# Nanobody side chains at the interface with lambda head decoration protein D

The target is bacteriophage lambda head decoration protein D, from Negativicutes, possibly a single domain of it.

Target sequence: MSMHEVIENATSFDELLAGPEITPLTKNILLKKGTAYKRGMLITEQKTASTQTAAGGVADYVLKDDIDLTEAGEDTAGTVYVSGRFNREKIVLAEGDTVEAHEAELRLRNILFTSLK

Starting nanobody, numbered sequentially along the chain: QVQLQESGGGLVQAGGSLRLSCAASGRTSTIKDIGWFRQAPGKEREFVAAIKLSDGSTKYVDSVKGRFTISRDNSKNTVYLEMNSLKPEDTAVYYCGAFLNDGRISSNENMYFYWGQGTQVTVSS

The predicted pose of the binder on its target:
Amino acid sequence: MSMHEVIENATSFDELLAGPEITPLTKNILLKKGTAYKRGMLITEQKTASTQTAAGGVADYVLKDDIDLTEAGEDTAGTVYVSGRFNREKIVLAEGDTVEAHEAELRLRNILFTSLK
Amino acid sequence: QVQLQESGGGLVQAGGSLRLSCAASGRTSTIKDIGWFRQAPGKEREFVAAIKLSDGSTKYVDSVKGRFTISRDNSKNTVYLEMNSLKPEDTAVYYCGAFLNDGRISSNENMYFYWGQGTQVTVSS
Repeated sequence: MSMHEVIENATSFDELLAGPEITPLTKNILLKKGTAYKRGMLITEQKTASTQTAAGGVADYVLKDDIDLTEAGEDTAGTVYVSGRFNREKIVLAEGDTVEAHEAELRLRNILFTSLK
Repeated sequence: QVQLQESGGGLVQAGGSLRLSCAASGRTSTIKDIGWFRQAPGKEREFVAAIKLSDGSTKYVDSVKGRFTISRDNSKNTVYLEMNSLKPEDTAVYYCGAFLNDGRISSNENMYFYWGQGTQVTVSS
């Protein structure tokens, strides 16, 4: 059975996906070893391996799945959303960061935020 | 892989005290911080206190400052929450969580990767 991008899953149990207005498409990217990643993190794509977006950084994607790479021997593929409409309250941010700081740059990638509260 | 186990919960009269323990096992060297969160019936899980295992620095939610103290015993891979002057509104299931990344202590439950099963604290008036 192969994994495919799935357009019918525009909402989710954990309320990270916030609606169908933009299809939540995915791809795999290489994540840098030595740390842990949580579903809903903003991710900054880098030439070698990608990391969680830092405050003041440029966000590219939203991470789809948890992955613990703290003791990984090598950088490892993870799945990111490349488009979609997301609940801003469920985005997982580095300390001192905000969704507002990244909203304009992510809109250019068809990644939009709303509040479900 | 990290496993966390809470203990020390129970029933106590208002004004009383309890000491909760969070014992870590497995790959404990990956843990940077241990945080305590609590969830009352019908409410969302909320931050209580956390401690950075490397230097012992702490963070508390305002409603528990002066009443609760978080501490560590790295030789036993255990973090403690001493709860004094307990009030009925402190009644909740208390969970400990493990934060695995470098950085400042986070009060956001979504940043914690591994969780215990919880221990009930009930404060009667």

All structures and outcomes here are computed predictions for the binding interface, not measurements.

## CDR1 and CDR3 contacts

The first design is p.Arg27Ser + p.Tyr112Trp. In the starting binder, Arg27 in CDR1 forms a salt bridge with target Glu71, and Tyr112 in CDR3 makes a backbone hydrogen bond to target Lys38. Together the swaps are predicted to be helpful, and this design becomes the parent, the best so far and the base for further swaps.

Ser27 hydrogen-bonds to Glu71, and Trp112 keeps the backbone bond. Binder Tyr114 gains packing on target Asp68, while the salt bridge from binder Lys59 to target Glu95 disappears, along with some CDR3 packing on target Val92 and Met41. The contacts do not explain the gain, and neither swap can be credited alone.

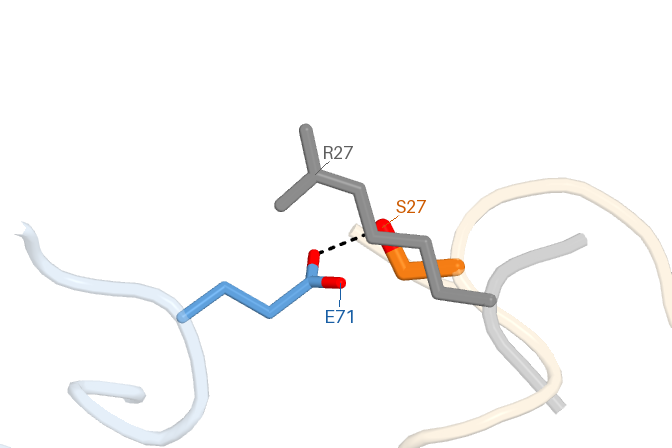
The p.Arg27Ser swap beside target Glu71, with the old side chain gray, the new one orange and the target blue. These views use one predicted model apiece and draw its polar contacts as dashes; the text counts only contacts that most of the models share.

Next, p.Asn110Gly removes a CDR3 side chain that only grazes target Lys38, Lys90 and Val92. The swap is predicted to be helpful and is carried forward. Gly110 stays near Lys38 and Val92, and binder Met111 regains its packing on target Met41, although Tyr114 loses its packing on Asp68. Glycine's small size and flexibility may let the neighboring methionine settle.

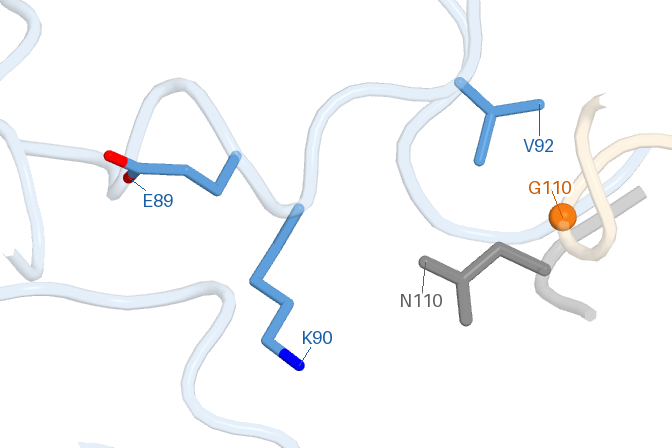
The p.Asn110Gly swap with target Glu89, Lys90 and Val92.

In p.Tyr114Asp, a CDR3 tyrosine that hydrogen-bonds to target Asp68 becomes acidic. This is predicted to be very harmful, and the parent stands. The complex has no reliable modelled arrangement. Aspartate probably cannot replace the tyrosine's reach or hydrogen-bond donor, and it would bring negative charge toward an acidic partner.

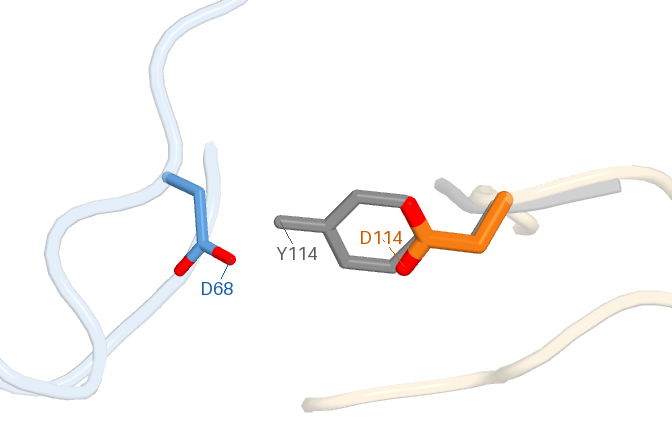
The p.Tyr114Asp variant laid onto the parent's pose, with target Asp68.

## CDR3 near target Met41 and Val92

Binder Met111 packs against target Met41 and Val92, and p.Met111Gln substitutes a polar side chain of similar length. The change is predicted to be harmful. Gln111 still lies against Val92 and adds a hydrogen bond to the backbone of target Leu93, but it loses Met41. Nonpolar packing appears to be worth more here than the new bond.

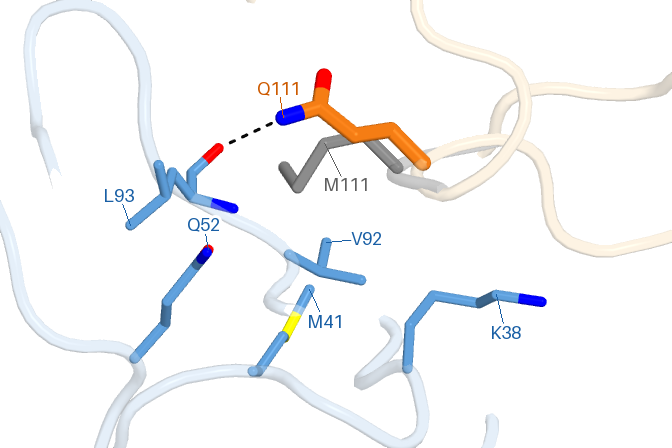
The p.Met111Gln swap with target Lys38, Met41, Gln52, Val92 and Leu93.

With p.Gly110Ser, a small side chain returns to a position in light contact with target Lys38 and Val92. It is predicted to be harmful, so glycine stays. Serine makes the same faint contacts, which leaves the loss unexplained, though the loop may need a backbone shape that glycine adopts more easily.

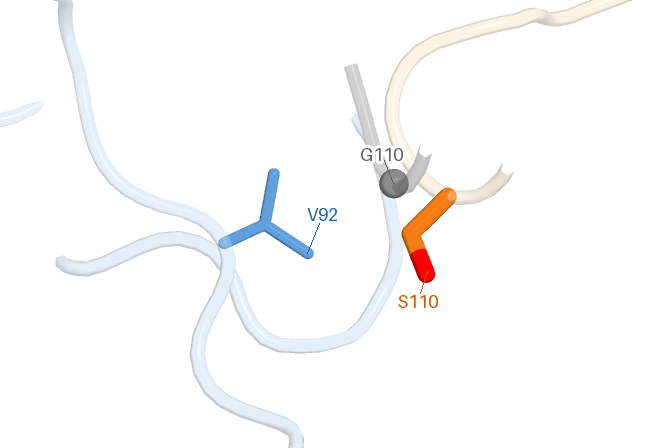
The p.Gly110Ser swap beside target Val92.

The p.Gly110Asp design puts a negative charge at the same spot near Lys38 and Val92. This too is predicted to be harmful. Asp110 brushes those residues and target Lys90 without forming a salt bridge, and Met111 loses Met41. Since asparagine, serine and aspartate all trail glycine, having a side chain at all is the likely problem.

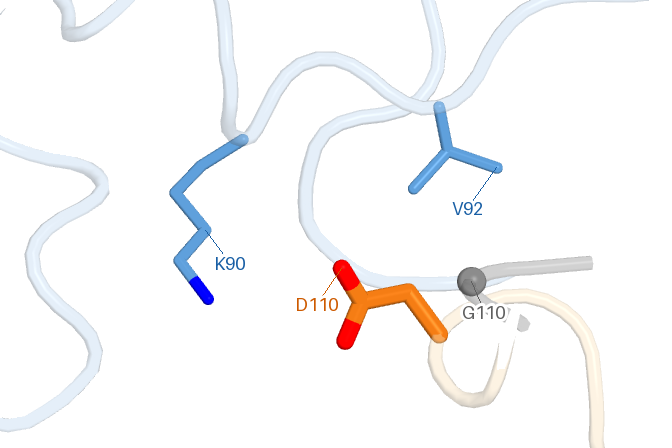
The p.Gly110Asp swap with target Lys90 and Val92.

## CDR1 near target Glu71, and the base of CDR3

Binder Thr30 rests on target Thr70 and Glu71, and p.Thr30Arg makes it long and positively charged. The swap is predicted to be harmful and is dropped. Arg30 forms salt bridges with target Asp68 and Glu71, but Thr70 packing and the Ser27 bond to Glu71 are lost. Arginine may displace its neighbor from the glutamate, and exposed salt bridges often repay little of the cost of ordering a flexible side chain.

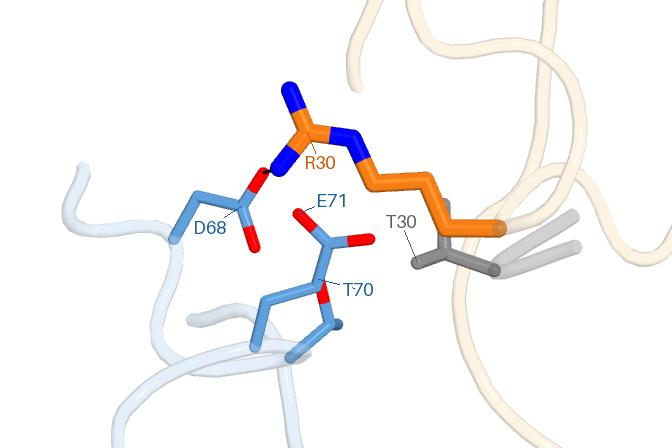
The p.Thr30Arg swap with target Asp68, Thr70 and Glu71.

The p.Ser27Gly design deletes the binder hydroxyl that bonds to target Glu71. The deletion is predicted to be harmful. Gly27 has no lasting contact with the target, suggesting that the serine's bond is useful.

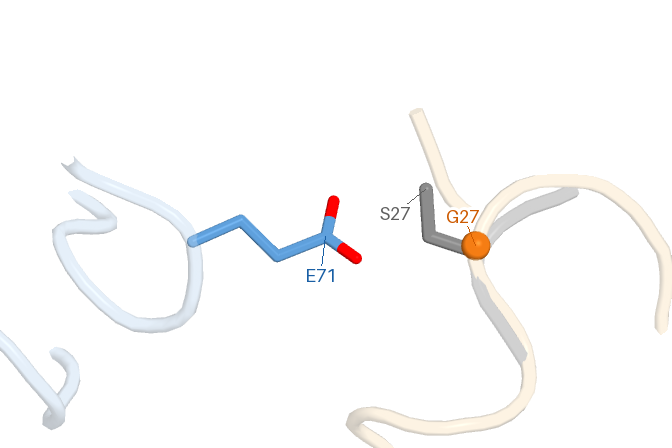
The p.Ser27Gly swap beside target Glu71.

At the base of CDR3, p.Phe99His changes a residue that makes no consistent target contact. This design is predicted to be helpful and becomes the parent. His99 also stays clear of the target, but the Lys59 salt bridge to target Glu95 returns, and Gly110 gains a backbone hydrogen bond to target Lys38. The effect is probably indirect, through the way CDR3 is positioned.

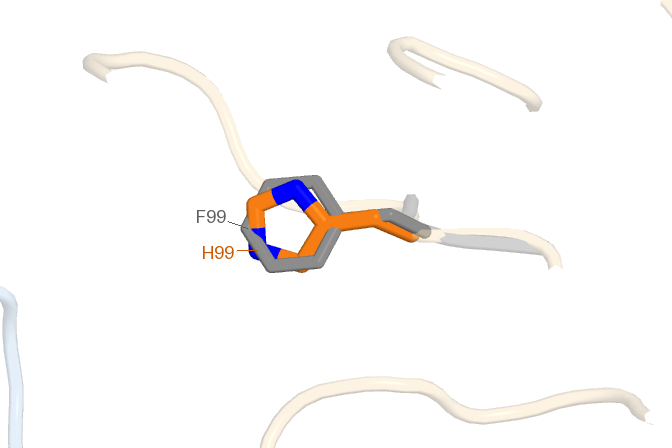
The p.Phe99His swap, with no target residue close enough to be drawn.

In p.Ser27Asn, an amide replaces the hydroxyl bonded to target Glu71. The replacement is predicted to be harmful, and serine is kept. Asn27 still hydrogen-bonds to Glu71, so the contacts do not account for the difference. The smaller donor may simply fit better.

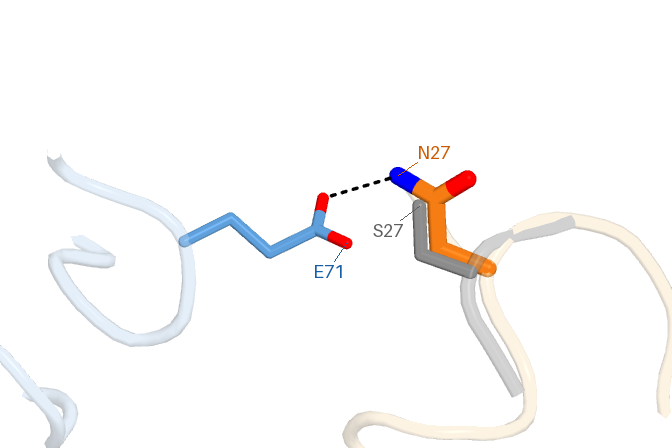
The p.Ser27Asn swap beside target Glu71.

## The target's Glu95 and Asp68 regions

Binder Ser106 in CDR3 only skims target Glu95, and p.Ser106Val makes it branched and nonpolar. Valine is predicted to be very harmful. It has no steady target contact, and the binder loses the Lys59 salt bridge, the Gly110 backbone bond and Met111's packing on target Gln52. Such scattered losses suggest that serine helps shape the loop.

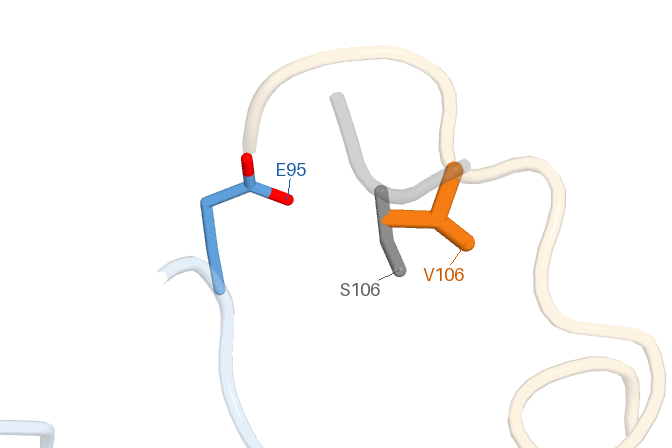
The p.Ser106Val swap with target Glu95.

The p.Thr30Arg swap is now made in the His99 parent, where Thr30 still packs on target Thr70 and Glu71. Here it is predicted to be very harmful. Arg30 keeps that packing and bridges to Asp68 and Glu71, yet both the Ser27 bond and the Gly110 backbone bond disappear. In both parents, the new salt bridges seem to come at the expense of existing hydrogen bonds.

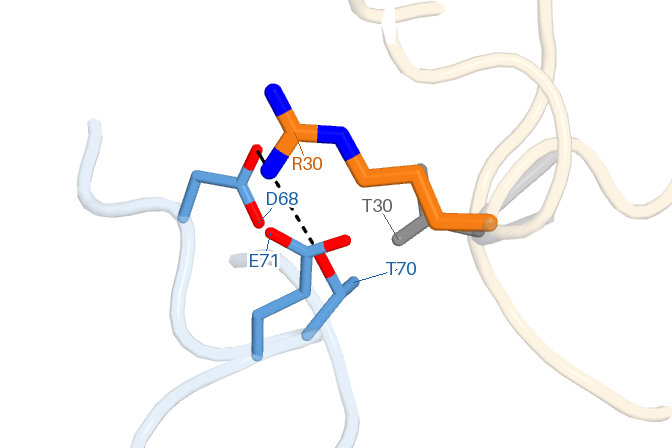
The p.Thr30Arg swap in the His99 parent, with target Asp68, Thr70 and Glu71.

The design p.Asn101Lys + p.Tyr114Arg adds positive charge to CDR3. Asn101 hydrogen-bonds to target Thr35 and the Ala36 backbone, and Tyr114 bonds to target Asp68. The pair is predicted to be very harmful, and no trustworthy pose emerges. Long charged side chains may fail to reproduce these bonds, but the blame cannot be divided between the swaps.

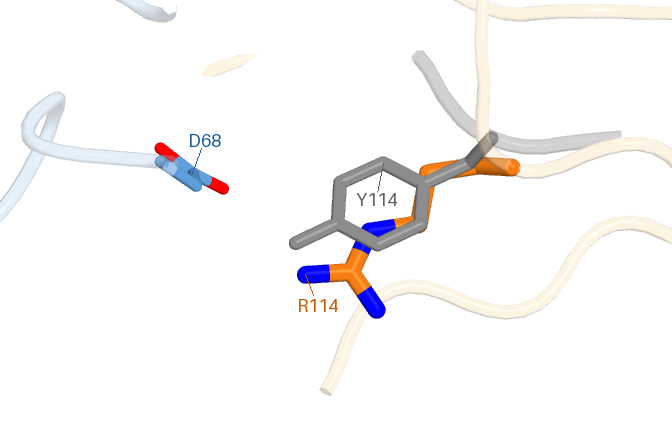
The p.Tyr114Arg swap, with the variant laid onto the parent's pose beside target Asp68.

With p.Ser106Asp, the serine at the edge of target Glu95 becomes acidic. This is predicted to be very harmful. Asp106 holds no contact with the target. Binder Arg104 gains a salt bridge to Glu95, but Lys59 loses its own, and Met111 leaves target Met41 and Gln52. Repulsion may contribute, although the result with uncharged valine points to a broader need for serine's small, polar shape.

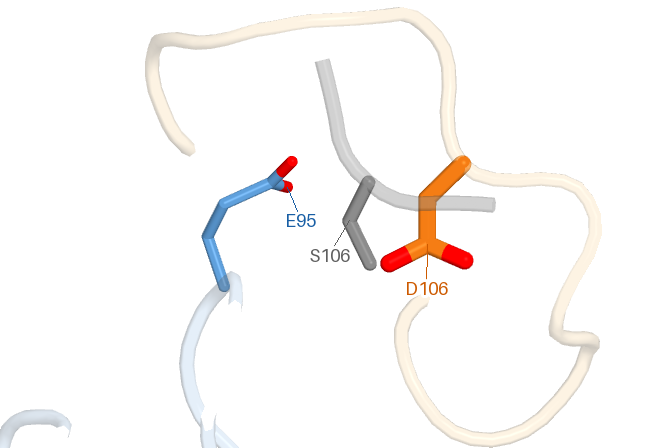
The p.Ser106Asp swap with target Glu95.

Two CDR3 residues change in p.Ser107Thr + p.Phe113Ala. Ser107 lightly touches target Glu95, whereas Phe113 packs across target Ala36, Lys38, Asp66, Ile67 and Asp68. The combination is predicted to be very harmful, and the binder's placement becomes uncertain. Loss of the broadly packed ring is the likelier cause, though this design does not isolate it.

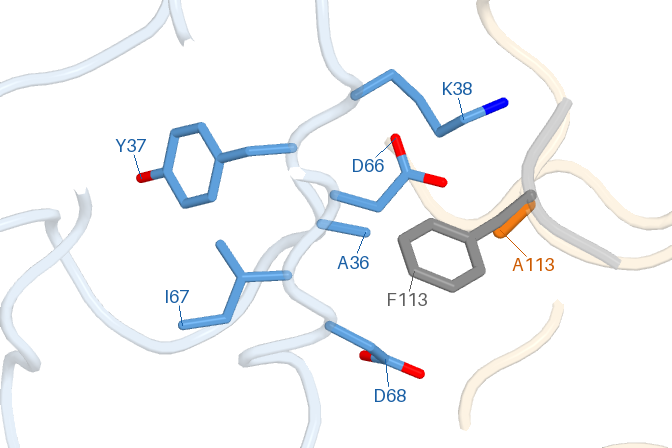
The p.Phe113Ala swap, with the variant laid onto the parent's pose beside target Ala36, Tyr37, Lys38, Asp66, Ile67 and Asp68.

In the parent, binder Arg104 packs on target Glu95 without a salt bridge, and p.Arg104Pro exchanges it for a compact ring. Proline is predicted to be helpful and is carried forward. Pro104 also packs on Glu95, so the contacts offer no explanation. It may stiffen CDR3 in a suitable shape.

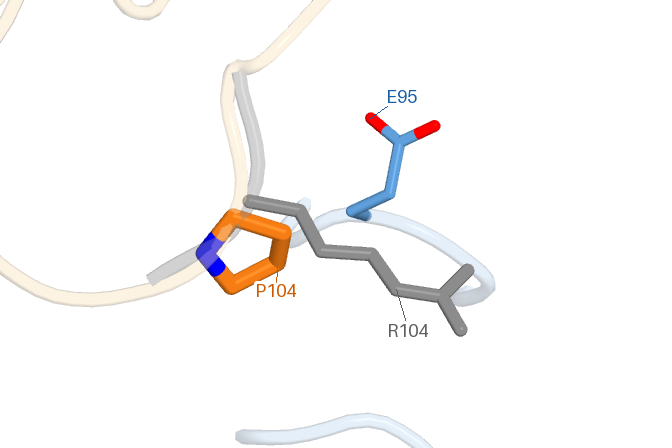
The p.Arg104Pro swap beside target Glu95.

Made alone, p.Ser107Thr adds a methyl group to the serine that grazes target Glu95. It is predicted to be harmless but no improvement, so the parent is unchanged. Thr107 keeps the same light contact. This tolerance further implicates p.Phe113Ala in the earlier pair, although the parents differ.

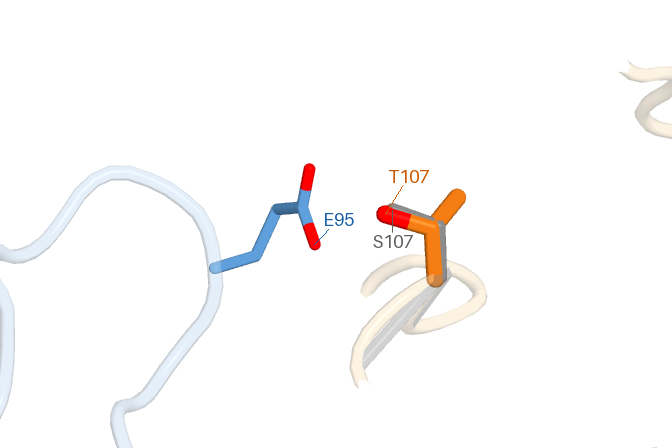
The p.Ser107Thr swap beside target Glu95, with the parent laid onto the new pose.

The p.Tyr114Asp swap is repeated in the Pro104 parent, where the tyrosine still bonds to target Asp68. Again it is predicted to be very harmful, with no dependable pose. The intervening gains evidently do not offset replacing a hydrogen-bond donor with a like charge.

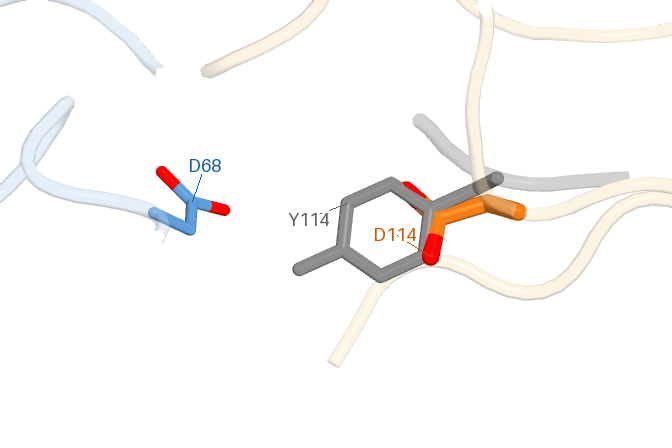
The p.Tyr114Asp variant laid onto the Pro104 parent's pose, with target Asp68.

## The complete interface

The best design is p.Arg27Ser + p.Phe99His + p.Arg104Pro + p.Asn110Gly + p.Tyr112Trp. It is predicted to be far better than the start, with a confidently modelled interface.

Final sequence: QVQLQESGGGLVQAGGSLRLSCAASGSTSTIKDIGWFRQAPGKEREFVAAIKLSDGSTKYVDSVKGRFTISRDNSKNTVYLEMNSLKPEDTAVYYCGAHLNDGPISSNEGMWFYWGQGTQVTVSS

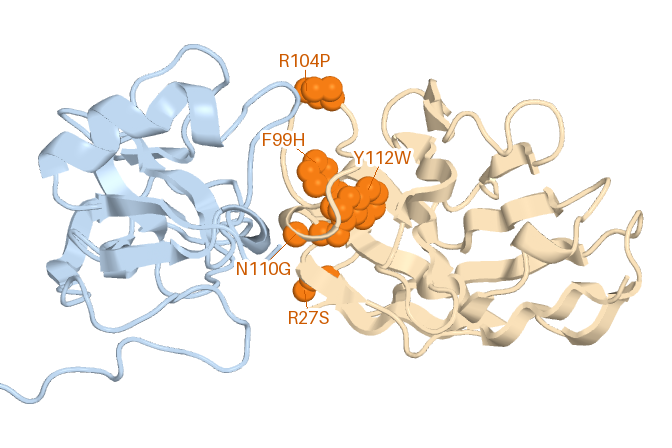
The final complex, with the target pale blue, the binder pale orange and the side chains that differ from the start as orange spheres.

The predictions favor an interface carried mainly by CDR3. It has an aromatic ring at binder position 113 against target Ala36, Lys38 and Asp66 to Asp68, a tyrosine at 114 bonded to Asp68, and a nonpolar methionine at 111 against Met41, Gln52 and Val92. Binder Gly110 and Trp112 hold target Lys38 through backbone bonds. Leu100 packs on target Ala36 and Thr70, and Asn101 bonds to target Thr35 and Ala36, though neither is tested alone.

Around this core, the predictions favor small polar residues, Ser27 and Thr30, at target Glu71, with Lys59 of CDR2 paired to target Glu95. They also favor His99, Pro104 and Ser106, probably for loop shape, while position 107 accepts serine or threonine. They disfavor a side chain at 110, glutamine at 111, valine or aspartate at 106, aspartate at 114, and glycine or asparagine at 27. Arginine at 30 is also best avoided, despite the salt bridges it offers this acidic surface.